A nanobody against a Fels-1 prophage protein

The surface this nanobody covers on the Fels-1 prophage protein consists of short strands and neighbouring loops, where aromatic and aliphatic side chains lie among polar groups and exposed backbone. All structures and changes in binding described here come from computation, not experiment.

Target sequence: MSTELKEKLITLLEEQFLTAADMQNFEAVLTAKIREQGWFLQKNFTVIGLSDGRNGRVDYMVTTRTGEKCAIEADNRSPRKRSLLKLSELPAGVSGFVLLKDGKQPLRYCVNGVDVIRATQFRC

Starting nanobody: QVQLQESGGGLVQAGGSLRLSCAASGGTFIINNMAWFRQAPGKAREFAAGINTSTGTIDYEDSVKGRFTISRDNAKNTMYLQMNSLKPEDTAVYYCAALVNLPDIPLSTMPLYFYWGKGTQVTVSS

Here is the predicted structure of the unmutated complex.
Amino acid sequence: MSTELKEKLITLLEEQFLTAADMQNFEAVLTAKIREQGWFLQKNFTVIGLSDGRNGRVDYMVTTRTGEKCAIEADNRSPRKRSLLKLSELPAGVSGFVLLKDGKQPLRYCVNGVDVIRATQFRC
Amino acid sequence: QVQLQESGGGLVQAGGSLRLSCAASGGTFIINNMAWFRQAPGKAREFAAGINTSTGTIDYEDSVKGRFTISRDNAKNTMYLQMNSLKPEDTAVYYCAALVNLPDIPLSTMPLYFYWGKGTQVTVSS
Repeated sequence: MSTELKEKLITLLEEQFLTAADMQNFEAVLTAKIREQGWFLQKNFTVIGLSDGRNGRVDYMVTTRTGEKCAIEADNRSPRKRSLLKLSELPAGVSGFVLLKDGKQPLRYCVNGVDVIRATQFRC
Repeated sequence: QVQLQESGGGLVQAGGSLRLSCAASGGTFIINNMAWFRQAPGKAREFAAGINTSTGTIDYEDSVKGRFTISRDNAKNTMYLQMNSLKPEDTAVYYCAALVNLPDIPLSTMPLYFYWGKGTQVTVSS
């Protein structure tokens, strides 16, 4: 269920090129693409009850009109440990992935059950 | 993990009252937005009442306004729904929903709520 939204988001982002030099425009492009789908985008979304006793903030939470949710942690070249923790501890039915904003070529892999993708940085 | 637990549901005669409670537990936190949604048999889940505790904003669905009162006990992180003058049309499963930081949008925006309880049945006999 929520995996379907995650895959749609990954596909959507793979269609967009964002260079490292265009990082200030990244959020505007993401926002516009999510709104084109008729979805909600929430920034700095607070997730509580994490196993380390602290609250976490995921960079983005995408919600469809039917309430499907997928979190995005936008990291530079590699996934931060904190990003992986937050995404691995989302409530049941909420998916998430790490989007790498920087790097040489597209890739997709998994760390501790969390997908990590670099969809956008084909031009250097 | 955050857990929402509803209580106080049951069977009541028309014109009667019930008080629902929603207790939030599972860590140290402040929840700013809580709401009650209800789902009657064969119908979509719909907003009944909501509260934003950081702004003091309260909102009610029109059909319950004046009969239902939402409140919160800040010390217990618990939300209440006092339901008076109950009608058979109020028969539904009542769900507690919560969101820690809701943008400046209506409390009734159901898809944005993140934490949900399992629901409590309210049945109003005629």

Numbering is sequential along each chain and follows no antibody scheme. Most starting contacts come from CDR3, the nanobody's third binding loop. All mutations are in the binder, and each variant is built on and compared with the reference, the best design so far.

The first variant is L99P+Y115D. In CDR3, Leu99 rests on target Phe45, while Tyr115 lies against target Ile48 and hydrogen-bonds to its backbone. The predicted effect on binding is strongly negative. No reliable bound arrangement emerges. Proline could distort the loop and aspartate sacrifices an aromatic ring, but the pair cannot separate these costs.

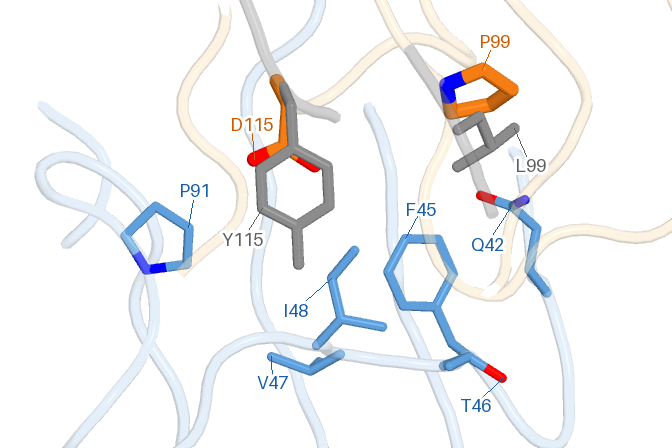
L99P+Y115D laid onto the earlier design's pose near target Phe45 and Ile48, with old side chains gray, new ones orange and target residues blue. Here and below, any dashes link polar atoms that lie close in one sampled model; the text goes by what most predictions agree on, which may be fewer bonds.

Y115D alone tests the tyrosine's contact with target Ile48. The variant is probably a far worse binder, and again the model cannot place it with confidence. This mutation is therefore sufficient for the predicted loss, plausibly because a short, charged side chain suits a greasy neighbour poorly.

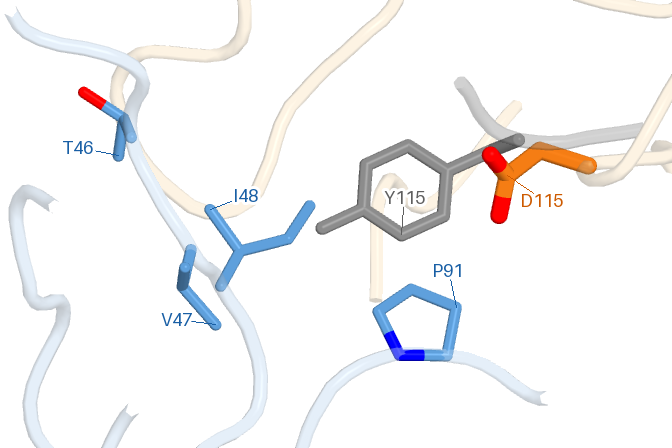
Y115D beside target Val47 and Ile48.

F29V+I31V shrinks two CDR1 residues: Phe29, which touches target Ile48, and Ile31, which has no stable contact. Predicted affinity is essentially neither gained nor lost, and the reference stays. Val29 still reaches target Ile48 and Val31 remains unengaged, suggesting that position 29 does not need a ring.

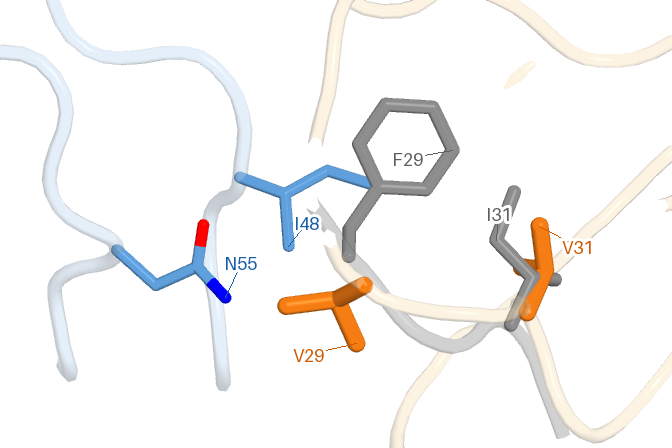
F29V+I31V near target Ile48 and Asn55.

I31R+P111E+F114M pairs a mutation at the unengaged Ile31 with two in CDR3. Pro111 leans on target Arg65 and hydrogen-bonds through its backbone to target Lys69. Phe114 nestles among target Phe45, Met61, Lys69, Pro91 and Val94. Modelled binding strength is lower than for the reference. Arg31 finds no partner, and Glu111 keeps the proline's contacts while adding target Phe40. Met114 loses target Met61, and binder Gln1 loses its hydrogen bond to the backbone of target Glu89. Flexible methionine may fill the hollow less well than a ring, though it is not tested alone.

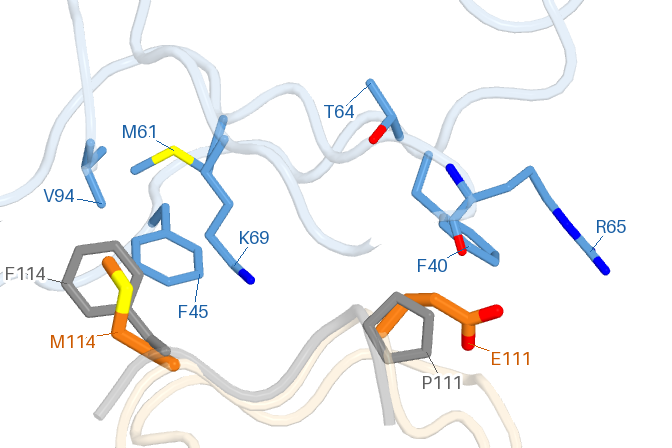
P111E and F114M among target Phe40, Phe45, Met61, Arg65 and Lys69.

F29S+S54D replaces Phe29, which sits on target Ile48, and Ser54, a CDR2 residue with no lasting contact. The complex is predicted to strengthen, and this variant becomes the reference. Neither new residue holds onto the target, and the Gln1 hydrogen bond disappears, but binder Ile30 now meets target Ile48. A small residue at 29 may let CDR1 present its neighbour instead, although a contribution from Asp54 cannot be excluded.

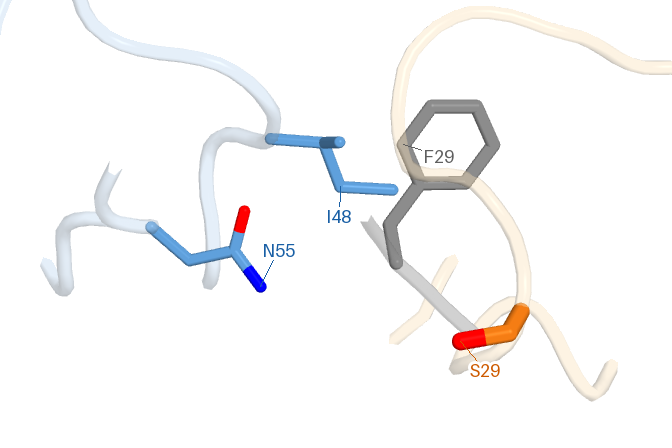
F29S near target Ile48 and Asn55.

N101G removes a CDR3 side chain that, in this reference, touches target Phe45 and hydrogen-bonds to the backbone of target Thr46. The computed effect on binding is negative. Gly101 keeps neither interaction. The asparagine's amide probably suits the exposed backbone here, and glycine may also loosen the loop.

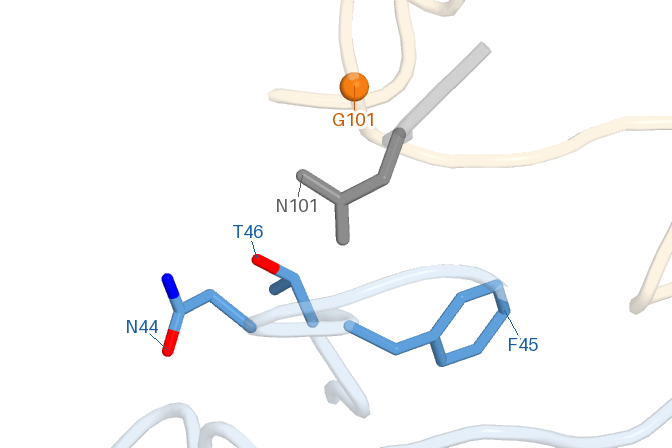
N101G beside target Asn44, Phe45 and Thr46.

I30L+P111R+F114M alters Ile30 on target Ile48, Pro111 by target Arg65 and Lys69, and Phe114 in its hollow. The prediction is for a much poorer binder. With no trustworthy pose, the cause is uncertain. Arg111 could be repelled by its positively charged target neighbours, and the ring at 114 is missing again.

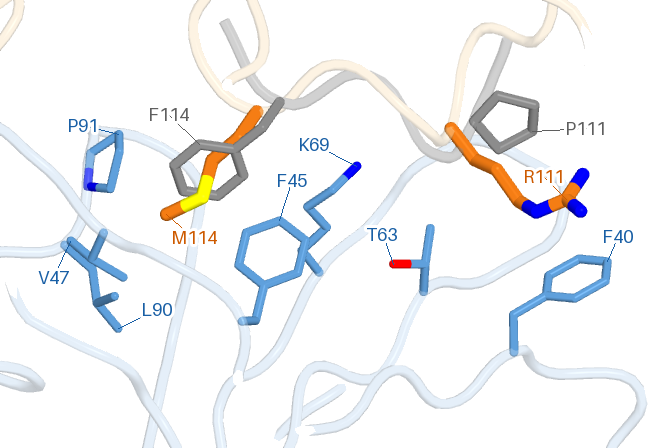
P111R and F114M near target Phe40, Phe45, Lys69 and Pro91.

I30V+L112Y+Y115T changes Ile30 and Tyr115, both on target Ile48, and Leu112, which lies against target Phe40 and Thr63. A great deal of predicted affinity is lost. The model settles on no convincing complex. Losing Tyr115 could be enough, so this says little about valine at 30 or a bulkier residue at 112.

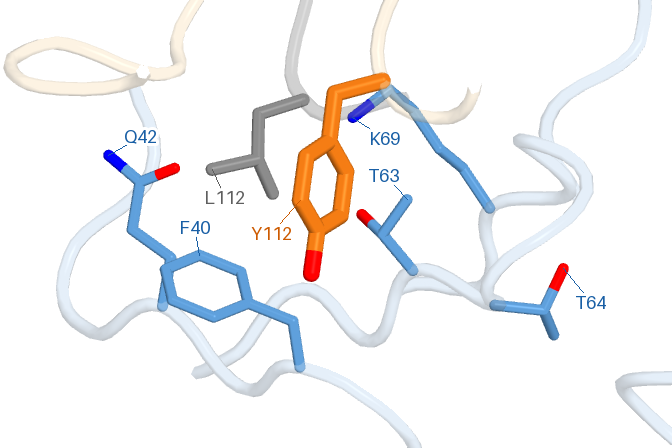
L112Y near target Phe40, Gln42 and Thr63.

I31L swaps in an isomer at Ile31, which in the current reference touches target Ile48. Computed binding strength is higher, and the mutation is carried forward. Leu31 keeps that contact, while binder Phe114 gains one with target Val47. Leucine branches farther from the backbone, which may let the binder seat more snugly against this nonpolar patch.

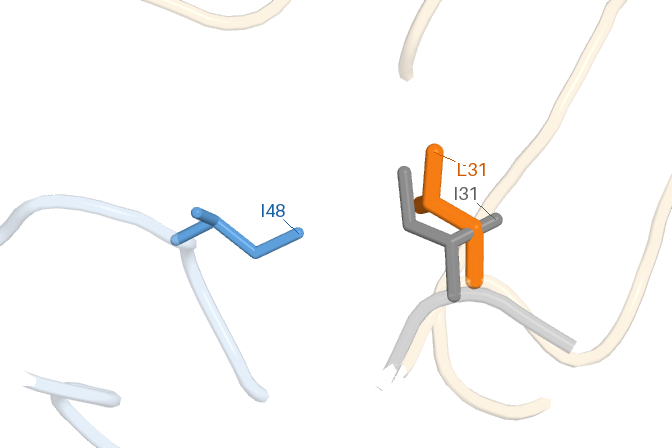
I31L against target Ile48.

Y115M puts a flexible, nonpolar chain in place of the tyrosine that covers target Ile48 and bonds to its backbone. The modelled complex weakens sharply. No dependable pose is found, suggesting that the trouble with aspartate went beyond its charge.

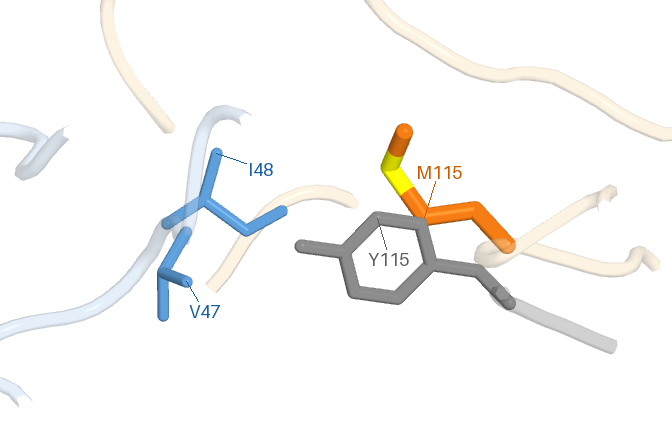
Y115M beside target Val47 and Ile48.

Y115L offers target Ile48 a branched hydrocarbon in place of the same tyrosine. The expected effect on binding is heavily negative. The binder again has no well-defined placement. Aspartate, methionine and leucine all lack the ring and its hydroxyl, so the site probably needs tyrosine's shape, its hydrogen bond, or both.

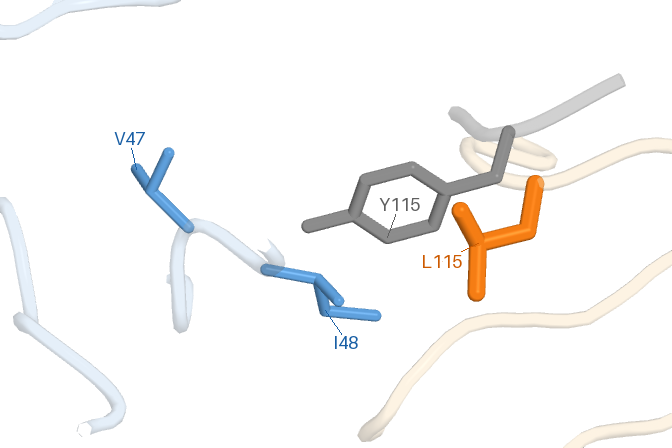
Y115L beside target Val47 and Ile48.

S29G+G56S+V100A changes Ser29 and CDR2's Gly56, neither in steady contact, and trims Val100, which rests on target Thr46 and Ile48. This is probably a worse binder. Ala100 keeps both partners, Ser56 has none, and Gly29 grazes target Ile48 and Asn55. Binder Thr28 gains a hydrogen bond to target Asn55, but Ile30 leaves target Ile48 and Phe114 leaves target Val47. The lost nonpolar packing may outweigh the new bond, though no single mutation can be blamed.

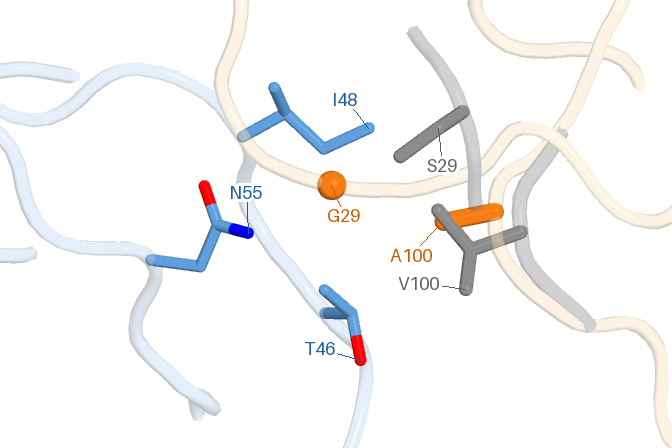
S29G and V100A near target Thr46, Ile48 and Asn55.

P111A+Y115F replaces the proline beside target Arg65 and Lys69 and removes the hydroxyl from the tyrosine on target Ile48. Predicted affinity falls steeply. No credible pose results. This fits a need for the tyrosine's hydrogen bond, but losing proline's rigidity could also be responsible.

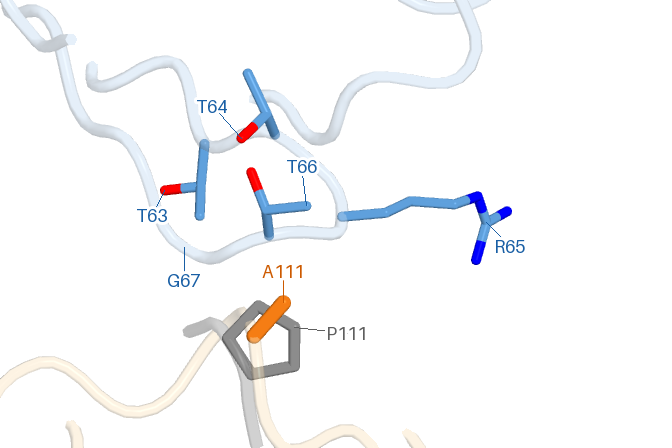
P111A near target Thr63, Arg65 and Thr66.

T109S+Y113D+F114L alters three CDR3 residues. Thr109 touches target Phe40, Tyr113 only brushes target Lys69, and Phe114 contacts target Phe45, Val47, Lys69, Pro91 and Val94. Modelled binding strength is far below the reference's. The bound position is left unresolved. Removing two rings and a methyl group plausibly strips too much nonpolar surface from the loop.

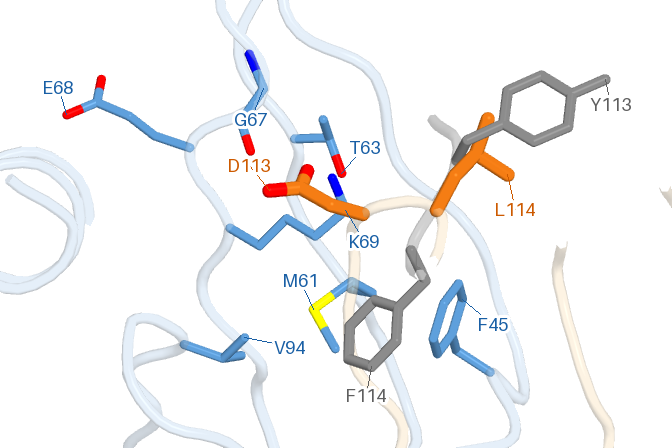
Y113D and F114L laid onto the earlier design's pose, near target Phe45, Met61, Lys69 and Val94.

S29G+L99I+P103D changes Ser29 and CDR3's Pro103, both without stable contacts, and Leu99, which now only skims target Gln42 and Phe45. The complex is predicted to strengthen, and all three mutations are kept. Ile99 sits properly against target Phe45, while Gly29 and Asp103 stay unengaged. Better packing at 99 is a plausible explanation, but the other two could act through loop shape.

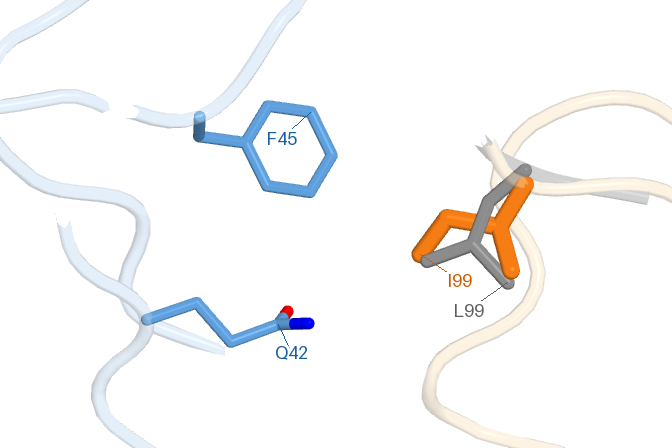
L99I beside target Gln42 and Phe45.

This variant is the best overall and is predicted to bind far better than the start, with a confidently modelled interface. Relative to the starting nanobody it carries F29G+I31L+S54D+L99I+P103D.

Final nanobody: QVQLQESGGGLVQAGGSLRLSCAASGGTGILNNMAWFRQAPGKAREFAAGINTDTGTIDYEDSVKGRFTISRDNAKNTMYLQMNSLKPEDTAVYYCAAIVNLDDIPLSTMPLYFYWGKGTQVTVSS

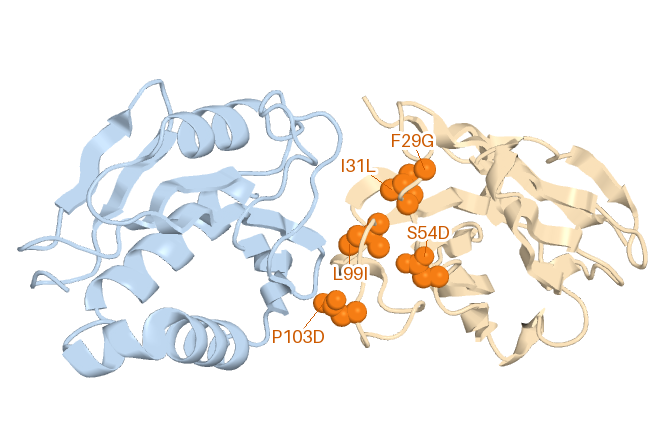
The final complex, with the target pale blue, the binder pale orange and side chains that differ from the start as orange spheres.

The predictions favor a binder that surrounds target Ile48 with nonpolar side chains, here Val2, Ile30, Leu31, Val100 and Tyr115. Tyrosine at 115 is the clearest requirement, supplying both packing and a hydrogen bond to the target backbone. Leucine is preferred over isoleucine at 31, and position 29 can be small. Along CDR3, the predictions favor an aliphatic residue at 99 against target Phe45, asparagine over glycine at 101, and phenylalanine at 114 among target Phe45, Val47, Lys69, Pro91 and Val94. The best design also keeps Thr109 and Leu112 on target Phe40, and Pro111 on target Arg65 with its backbone bonded to target Lys69. The changes to avoid are replacing Tyr115 and removing the side chain at 101. Replacing Pro111 or Phe114 also looks unfavorable, though that evidence comes only from combined mutations.